The target is a DUF192 domain-containing protein from the Parcubacteria group. Its binding site spans several strands, nearby loops and part of a helix, mixing aromatic side chains with charged ones.

Target sequence: MPIPSLIGQDQEREIRSIDISGRIVQVEIADTPAEREKGLSGREGLAPGEGMLFVFPEDGVYSFWMKDMRFAIDILWISREGVIVDVRENVSPESYPAAFTPRGEARYAVELPAGYAEEYSVRPGDAVRL

The binder is a nanobody that starts as: DVQLVESGGGLVQPGGSLRLSCAASGRTFRLYSMGWFRQAPGKAREFVVAIPANSSSDDAVSLEGRFTISRDNAKNTVYLQINSLRPEDTAVYYCASVLHPKVVDLRNLKEYDYWGQGTLVTVSS

Residues are numbered sequentially along each chain, and every mutation is in the binder. All structures and outcomes here come from computer prediction, with nothing measured in a lab.

## Step 1: position 54

Asn54, in the binder's CDR2 loop, rests against target Pro97. What does Asn54→Ser do?

Predicted affinity increases, and this variant becomes the current lead. Serine rests against the same proline, so the contacts do not explain the gain.

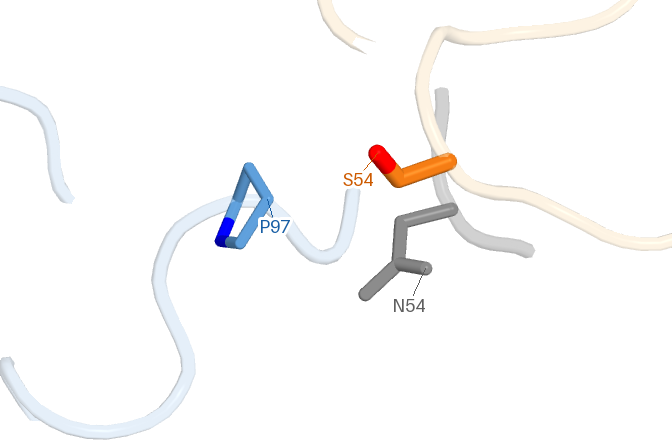
Asn54→Ser beside target Pro97, with the old side chain in gray, the new one in orange and the target in blue. Here and below, any dashes link polar atoms that lie close in one sampled model; the discussion ignores those that don't recur across predictions.

## Step 2: positions 105 and 109

In CDR3, Asp105 lies against target Gly60, Val61 and Tyr62 and hydrogen-bonds to that valine's backbone, while Leu109 has no lasting target contact. How do Asp105→Asn and Leu109→Arg fare together?

They give a far better predicted binder, and both are kept. Asn105 retains the backbone bond and adds a hydrogen bond to target Glu58, while Arg109 finds no steady partner. Binder His100 gains contacts with target Ser63 and Phe64, though a few other CDR3 contacts lapse. Removing a negative charge near Glu58 plausibly helps, but neither mutation is tested alone.

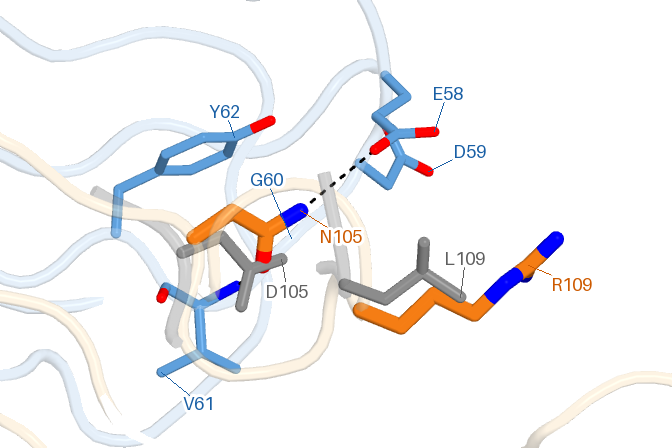
Asp105→Asn and Leu109→Arg, with the target stretch from Glu58 to Tyr62.

## Step 3: positions 103 and 105

Binder Val103 nestles among target Phe56, Tyr62 and Phe64, and Asn105 bonds to target Glu58 and Val61. What follows from Val103→Thr with Asn105→Ser?

Predicted affinity decreases sharply, so the current lead stands. The variant cannot be placed reliably on the target. A hydroxyl may suit the aromatic cluster poorly, or serine may be too short for asparagine's bonds, or both.

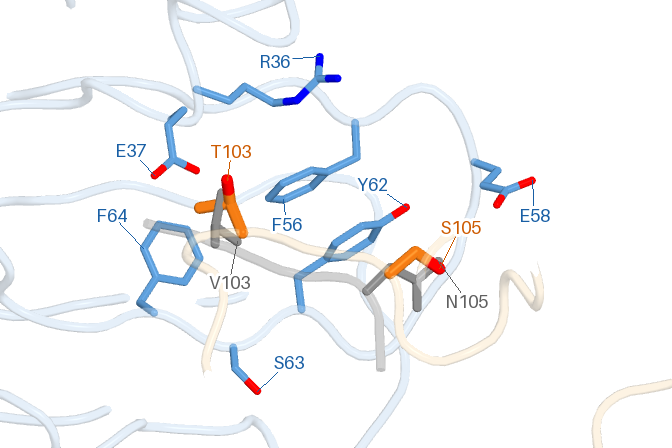
Val103→Thr and Asn105→Ser, with target residues including Phe56, Glu58, Tyr62 and Phe64.

## Step 4: position 103

What happens when Val103→Gly alone removes the side chain that meets those three target rings?

The mutation is predicted to be very harmful and is dropped. Glycine makes a backbone hydrogen bond with target Ser63, but the aromatic contacts vanish and neighboring CDR3 residues lose contacts too. New CDR2 bonds to target Ala99 do not compensate. Valine probably anchors the loop by filling this hydrophobic patch.

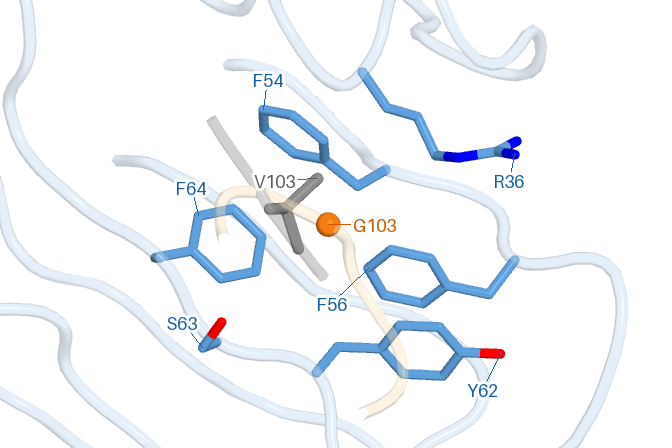
Val103→Gly among target Arg36, Phe54, Phe56, Tyr62, Ser63 and Phe64.

## Step 5: position 53

Ala53 in CDR2 touches target Trp65. How does the longer side chain of Ala53→Met fare?

The variant is a much poorer predicted binder and is set aside. Methionine reaches target Pro97 as well as Trp65, but binder Pro101 loses its backbone hydrogen bond to that tryptophan. The added bulk may disturb the fit around the ring.

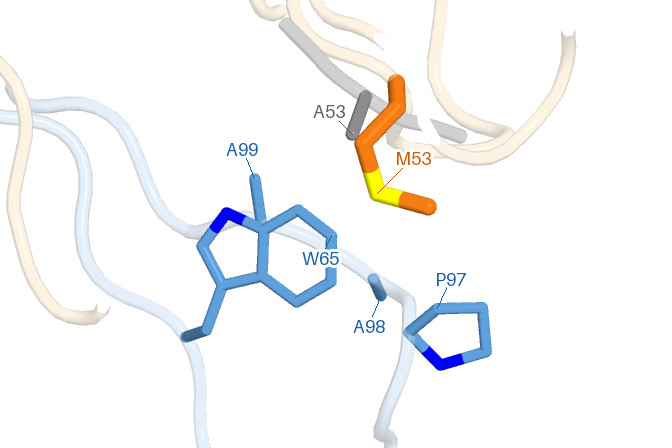
Ala53→Met near target Trp65, Pro97, Ala98 and Ala99.

## Step 6: position 101

Pro101 in CDR3 hydrogen-bonds through its backbone to target Trp65. What is the effect of Pro101→Gly?

It is predicted to be helpful and joins the current lead. The bond to Trp65 remains, and new hydrogen bonds link binder His100 to the backbone of target Ser63, and the backbone of binder Asp59 to target Thr101. Freed from proline's rigid ring, the loop may settle more comfortably.

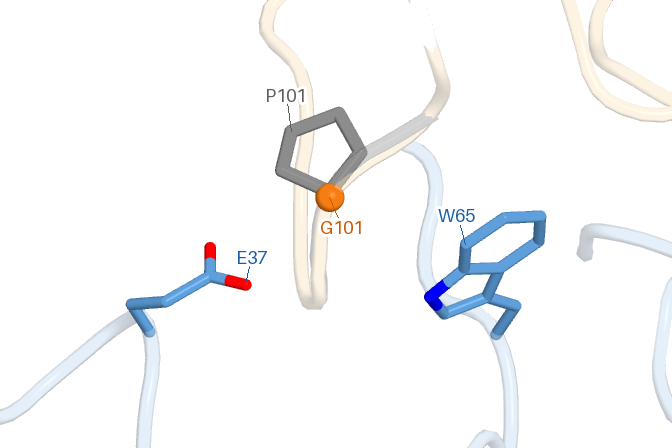
Pro101→Gly beside target Glu37 and Trp65.

## Step 7: positions 53 and 105

Binder Ala53 still touches target Trp65, and Asn105 still bonds to target Glu58 and Val61. What comes of pairing Ala53→Leu with Asn105→Ser?

Predicted affinity decreases greatly, and neither is kept. No dependable bound arrangement emerges. Crowding at 53 and lost reach at 105 are both plausible causes, and this step cannot separate them.

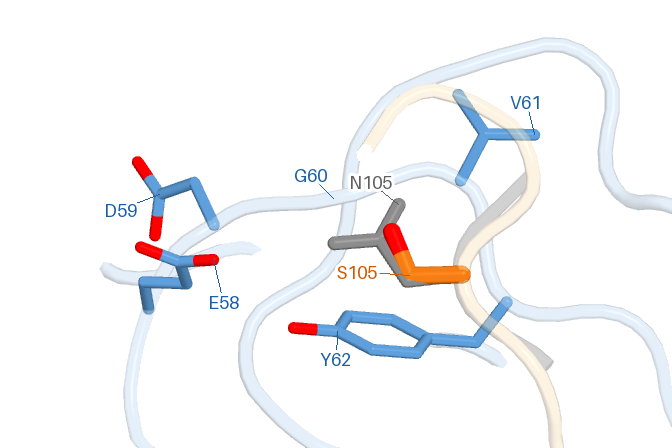
Asn105→Ser alongside target residues Glu58 to Tyr62.

## Step 8: position 101

Binder Gly101 meets target Trp65 through a backbone bond only. How does Gly101→Tyr compare?

It makes a poorer predicted binder, so glycine stays. Tyrosine preserves the bond and also leans on target Glu37. The contacts leave the decline unexplained, although a large ring may be awkward in this part of the loop.

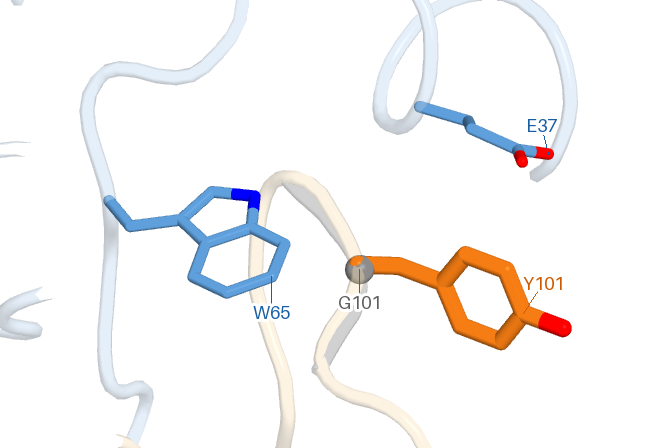
Gly101→Tyr with target Glu37 and Trp65.

## Step 9: position 53

Ala53→Phe puts an aromatic ring where a methyl group touches target Trp65. What is the result?

The mutation is predicted to be very harmful, and alanine remains. Phenylalanine contacts target Trp65, Tyr96 and Pro97, but binder Leu31 parts from Pro97, and binder Asp59 loses its bonds to target Arg88 and Thr101. As with methionine, bulk here seems to gain local contact by displacing other parts of the interface.

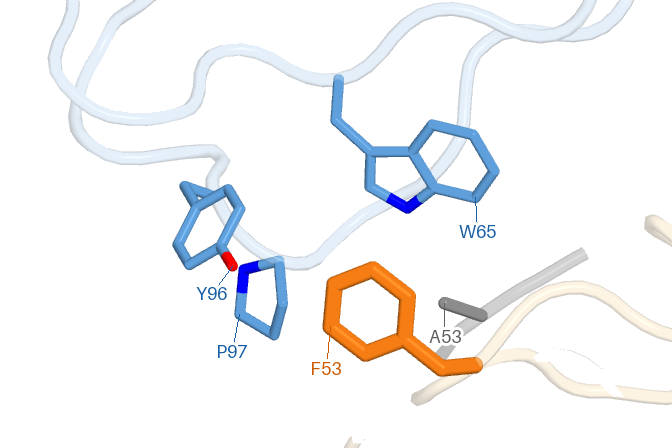
Ala53→Phe next to target Trp65, Tyr96 and Pro97.

## Step 10: positions 54 and 59

In CDR2, Ser54 touches target Pro97, while Asp59 forms a salt bridge with target Arg88 and both touches and bonds to target Thr101. What do Ser54→His and Asp59→Asn do together?

Predicted affinity decreases, and the current lead is unchanged. His54 still touches the proline, but Asn59 retains only its backbone bond to the threonine. Losing the salt bridge is a likely cause, though histidine may contribute.

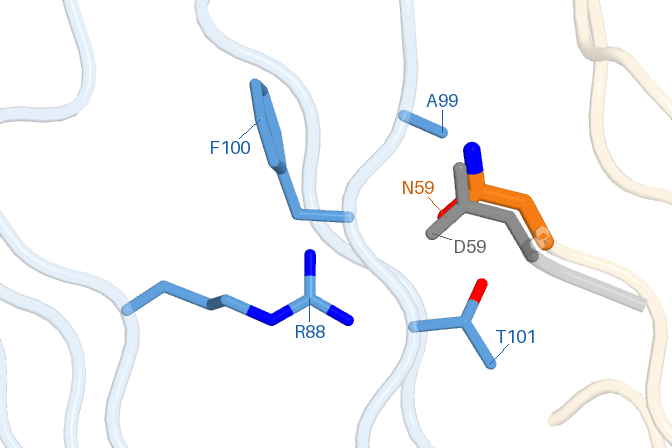
Asp59→Asn near target Arg88, Ala99, Phe100 and Thr101.

## Step 11: position 54

How does the design respond when Ser54→Asp puts a charge on the residue touching target Pro97?

The mutation is predicted to be harmless, but offers no clear gain and is not adopted. Aspartate keeps the proline contact, and binder Arg30 now touches that proline too. The position appears to tolerate a small acidic side chain.

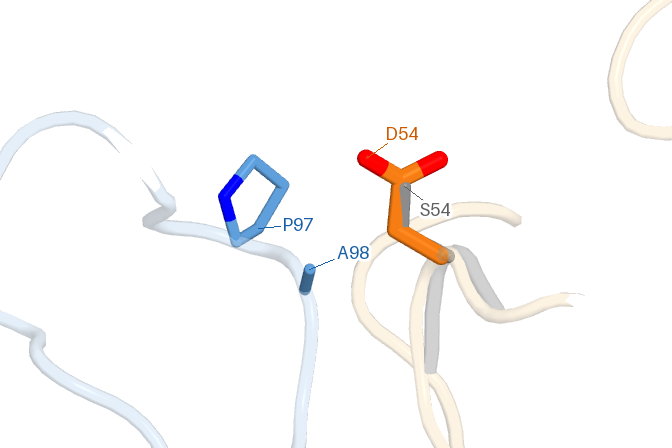
Ser54→Asp beside target Pro97 and Ala98.

## Step 12: positions 101 and 105

Binder Gly101 bonds to target Trp65, and Asn105 to target Glu58 and Val61. Where do Gly101→Asp and Asn105→His leave the design?

It becomes a far poorer predicted binder, and both are discarded. Its placement is too uncertain to read contacts from. Aspartate might be repelled by target Glu37, or histidine might not fit asparagine's niche.

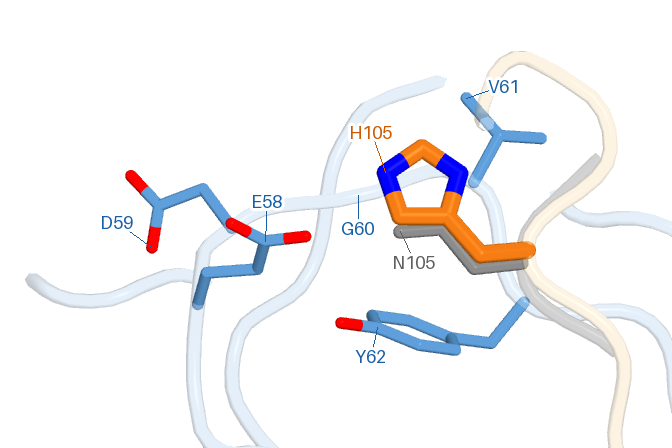
Asn105→His with the target segment from Glu58 to Tyr62.

## Step 13: position 101

Gly101→Gln adds a flexible, neutral side chain to the residue whose backbone bonds to target Trp65. What happens?

Predicted affinity is about the same, and the current lead keeps glycine. Glutamine holds the bond and touches target Glu37, while binder His100 loses a hydrogen bond to target Ser63. The position therefore seems able to accept a side chain, with glutamine easier to accommodate than tyrosine.

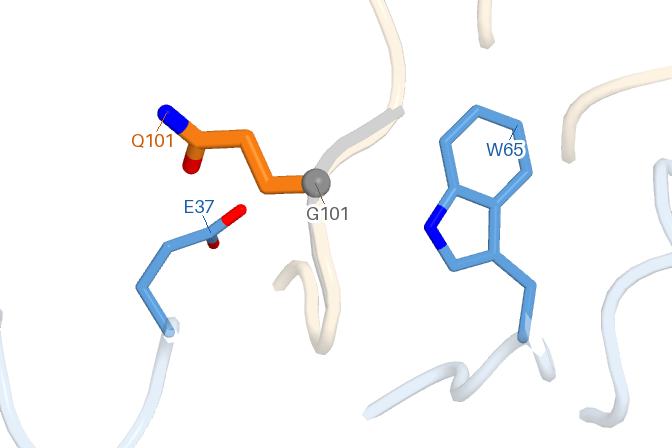
Gly101→Gln near target Glu37 and Trp65.

## Step 14: position 108

Asn108 in CDR3 hydrogen-bonds to target Glu58. What does Asn108→Arg bring?

The variant is a comparable predicted binder and is not carried forward. Arginine forms a salt bridge with Glu58, and binder Leu106 gains contact with target Thr101. The cost of ordering a long side chain and stripping water from the charges may offset their attraction.

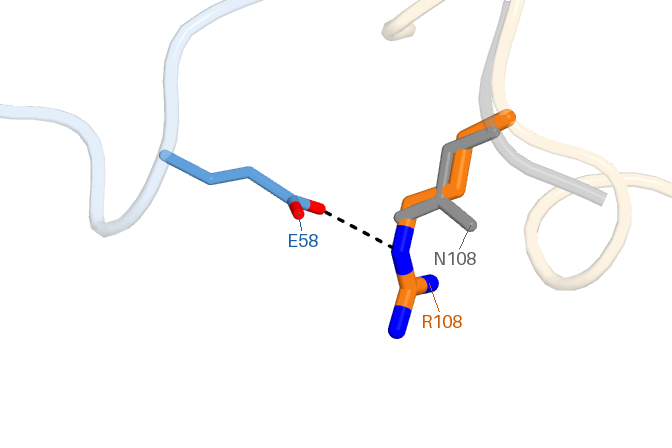
Asn108→Arg with target Glu58.

## Step 15: positions 55 and 59

Ser55 in CDR2 hydrogen-bonds to the backbone of target Ala99, and binder Asp59 engages target Arg88 and Thr101. How do Ser55→Met and Asp59→Gln fare?

The pair is predicted to be harmful and is dropped. Met55 touches target Pro97 instead, and Gln59 has no stable partner. Nearby, binder Ala53 trades its contact with target Trp65 for a backbone bond with Ala99. The lost polar interactions probably matter, but each mutation's share is unknown.

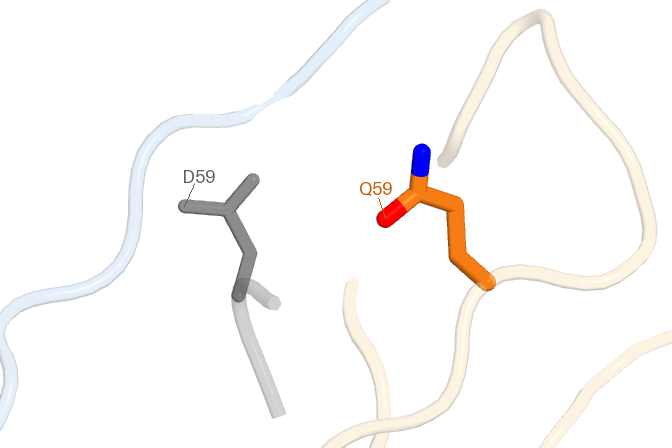
Asp59→Gln, with the old binder overlaid on the new pose and no target residue near enough to draw.

## Step 16: positions 31 and 59

Leu31 in CDR1 lies against target Trp65 and Pro97, while binder Asp59 pairs with target Arg88 and bonds to target Thr101. What is the effect of Leu31→Glu with Asp59→Glu?

Predicted affinity increases, and both enter the current lead. Glu31 leaves the proline but keeps the tryptophan contact and hydrogen-bonds to target Tyr96. Glu59 preserves the salt bridge and adds a bond to the Thr101 backbone, and binder Ala53 gains a backbone bond with target Ala99. The richer hydrogen bonding may explain the gain, which cannot be assigned to either mutation alone.

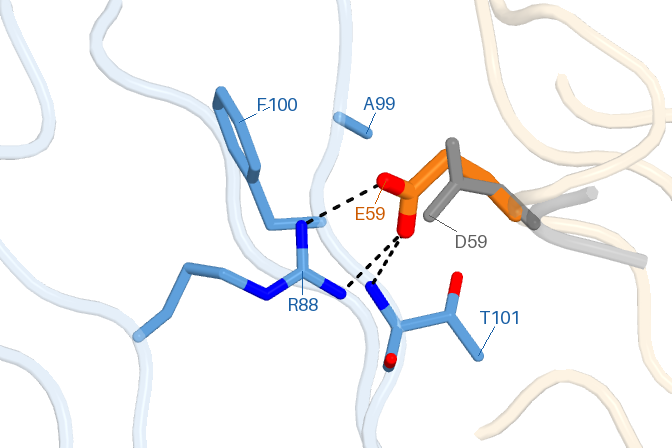
Asp59→Glu beside target Arg88, Ala99, Phe100 and Thr101.

## Step 17: position 55

The hydroxyl of binder Ser55 bonds to the backbone of target Ala99. What does Ser55→Phe do?

It yields a much poorer predicted binder, so serine stays. No trustworthy complex is obtained. Phenylalanine cannot make the hydroxyl's bond and is probably too large to sit so near the target backbone.

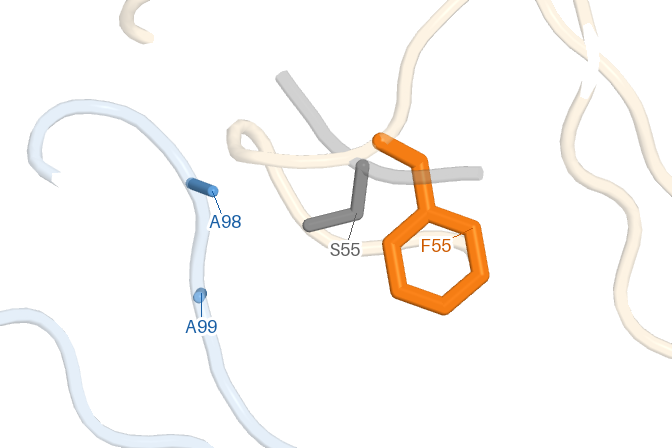
Ser55→Phe, with the variant overlaid on the earlier design's pose near target Ala98 and Ala99.

## What this target wants

The best design overall comes from step 16 and is a far better predicted binder than the start, with a confidently modelled interface. It carries Leu31→Glu, Asn54→Ser, Asp59→Glu, Pro101→Gly, Asp105→Asn and Leu109→Arg.

Final sequence: DVQLVESGGGLVQPGGSLRLSCAASGRTFREYSMGWFRQAPGKAREFVVAIPASSSSDEAVSLEGRFTISRDNAKNTVYLQINSLRPEDTAVYYCASVLHGKVVNLRNRKEYDYWGQGTLVTVSS

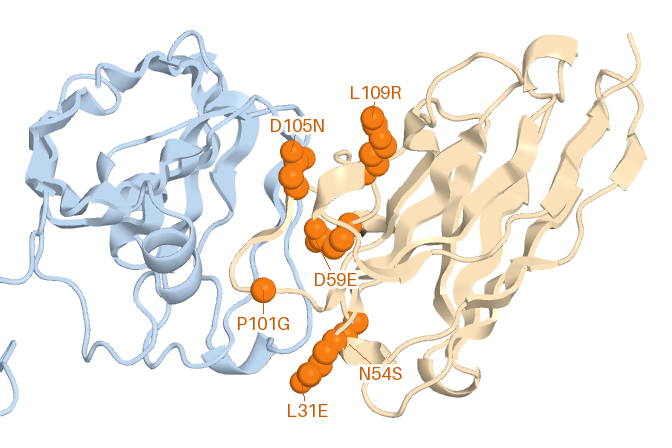
The whole final complex, with the target in pale blue, the binder in pale orange and the side chains that differ from the start as orange spheres.

The predictions favor a CDR3 that runs along the target's backbone, with binder Lys102, Val104 and Leu106 hydrogen-bonding to target Trp65, Ser63 and Val61, respectively. Binder Lys102 and Arg107, neither of which is varied, form salt bridges with target Glu111 and Glu105. Within this loop, the favored choices are a hydrophobic valine at 103 for the aromatic cluster and glycine or glutamine at 101. A neutral asparagine at 105 also looks suitable, although that position only ever changes alongside another.

In CDR2, the predictions favor small residues: alanine at 53, serine or aspartate at 54 and serine at 55. Paired mutations suggest an acidic residue at 59 to meet target Arg88, and glutamate at 31 in CDR1 to reach target Tyr96.

They disfavor bulk at 53 and 55, proline or tyrosine at 101, removal of the side chain at 103 and, less certainly, loss of the charge at 59. A larger side chain that touches more of this target often fails to raise predicted affinity, so each new contact has to be weighed against what it displaces.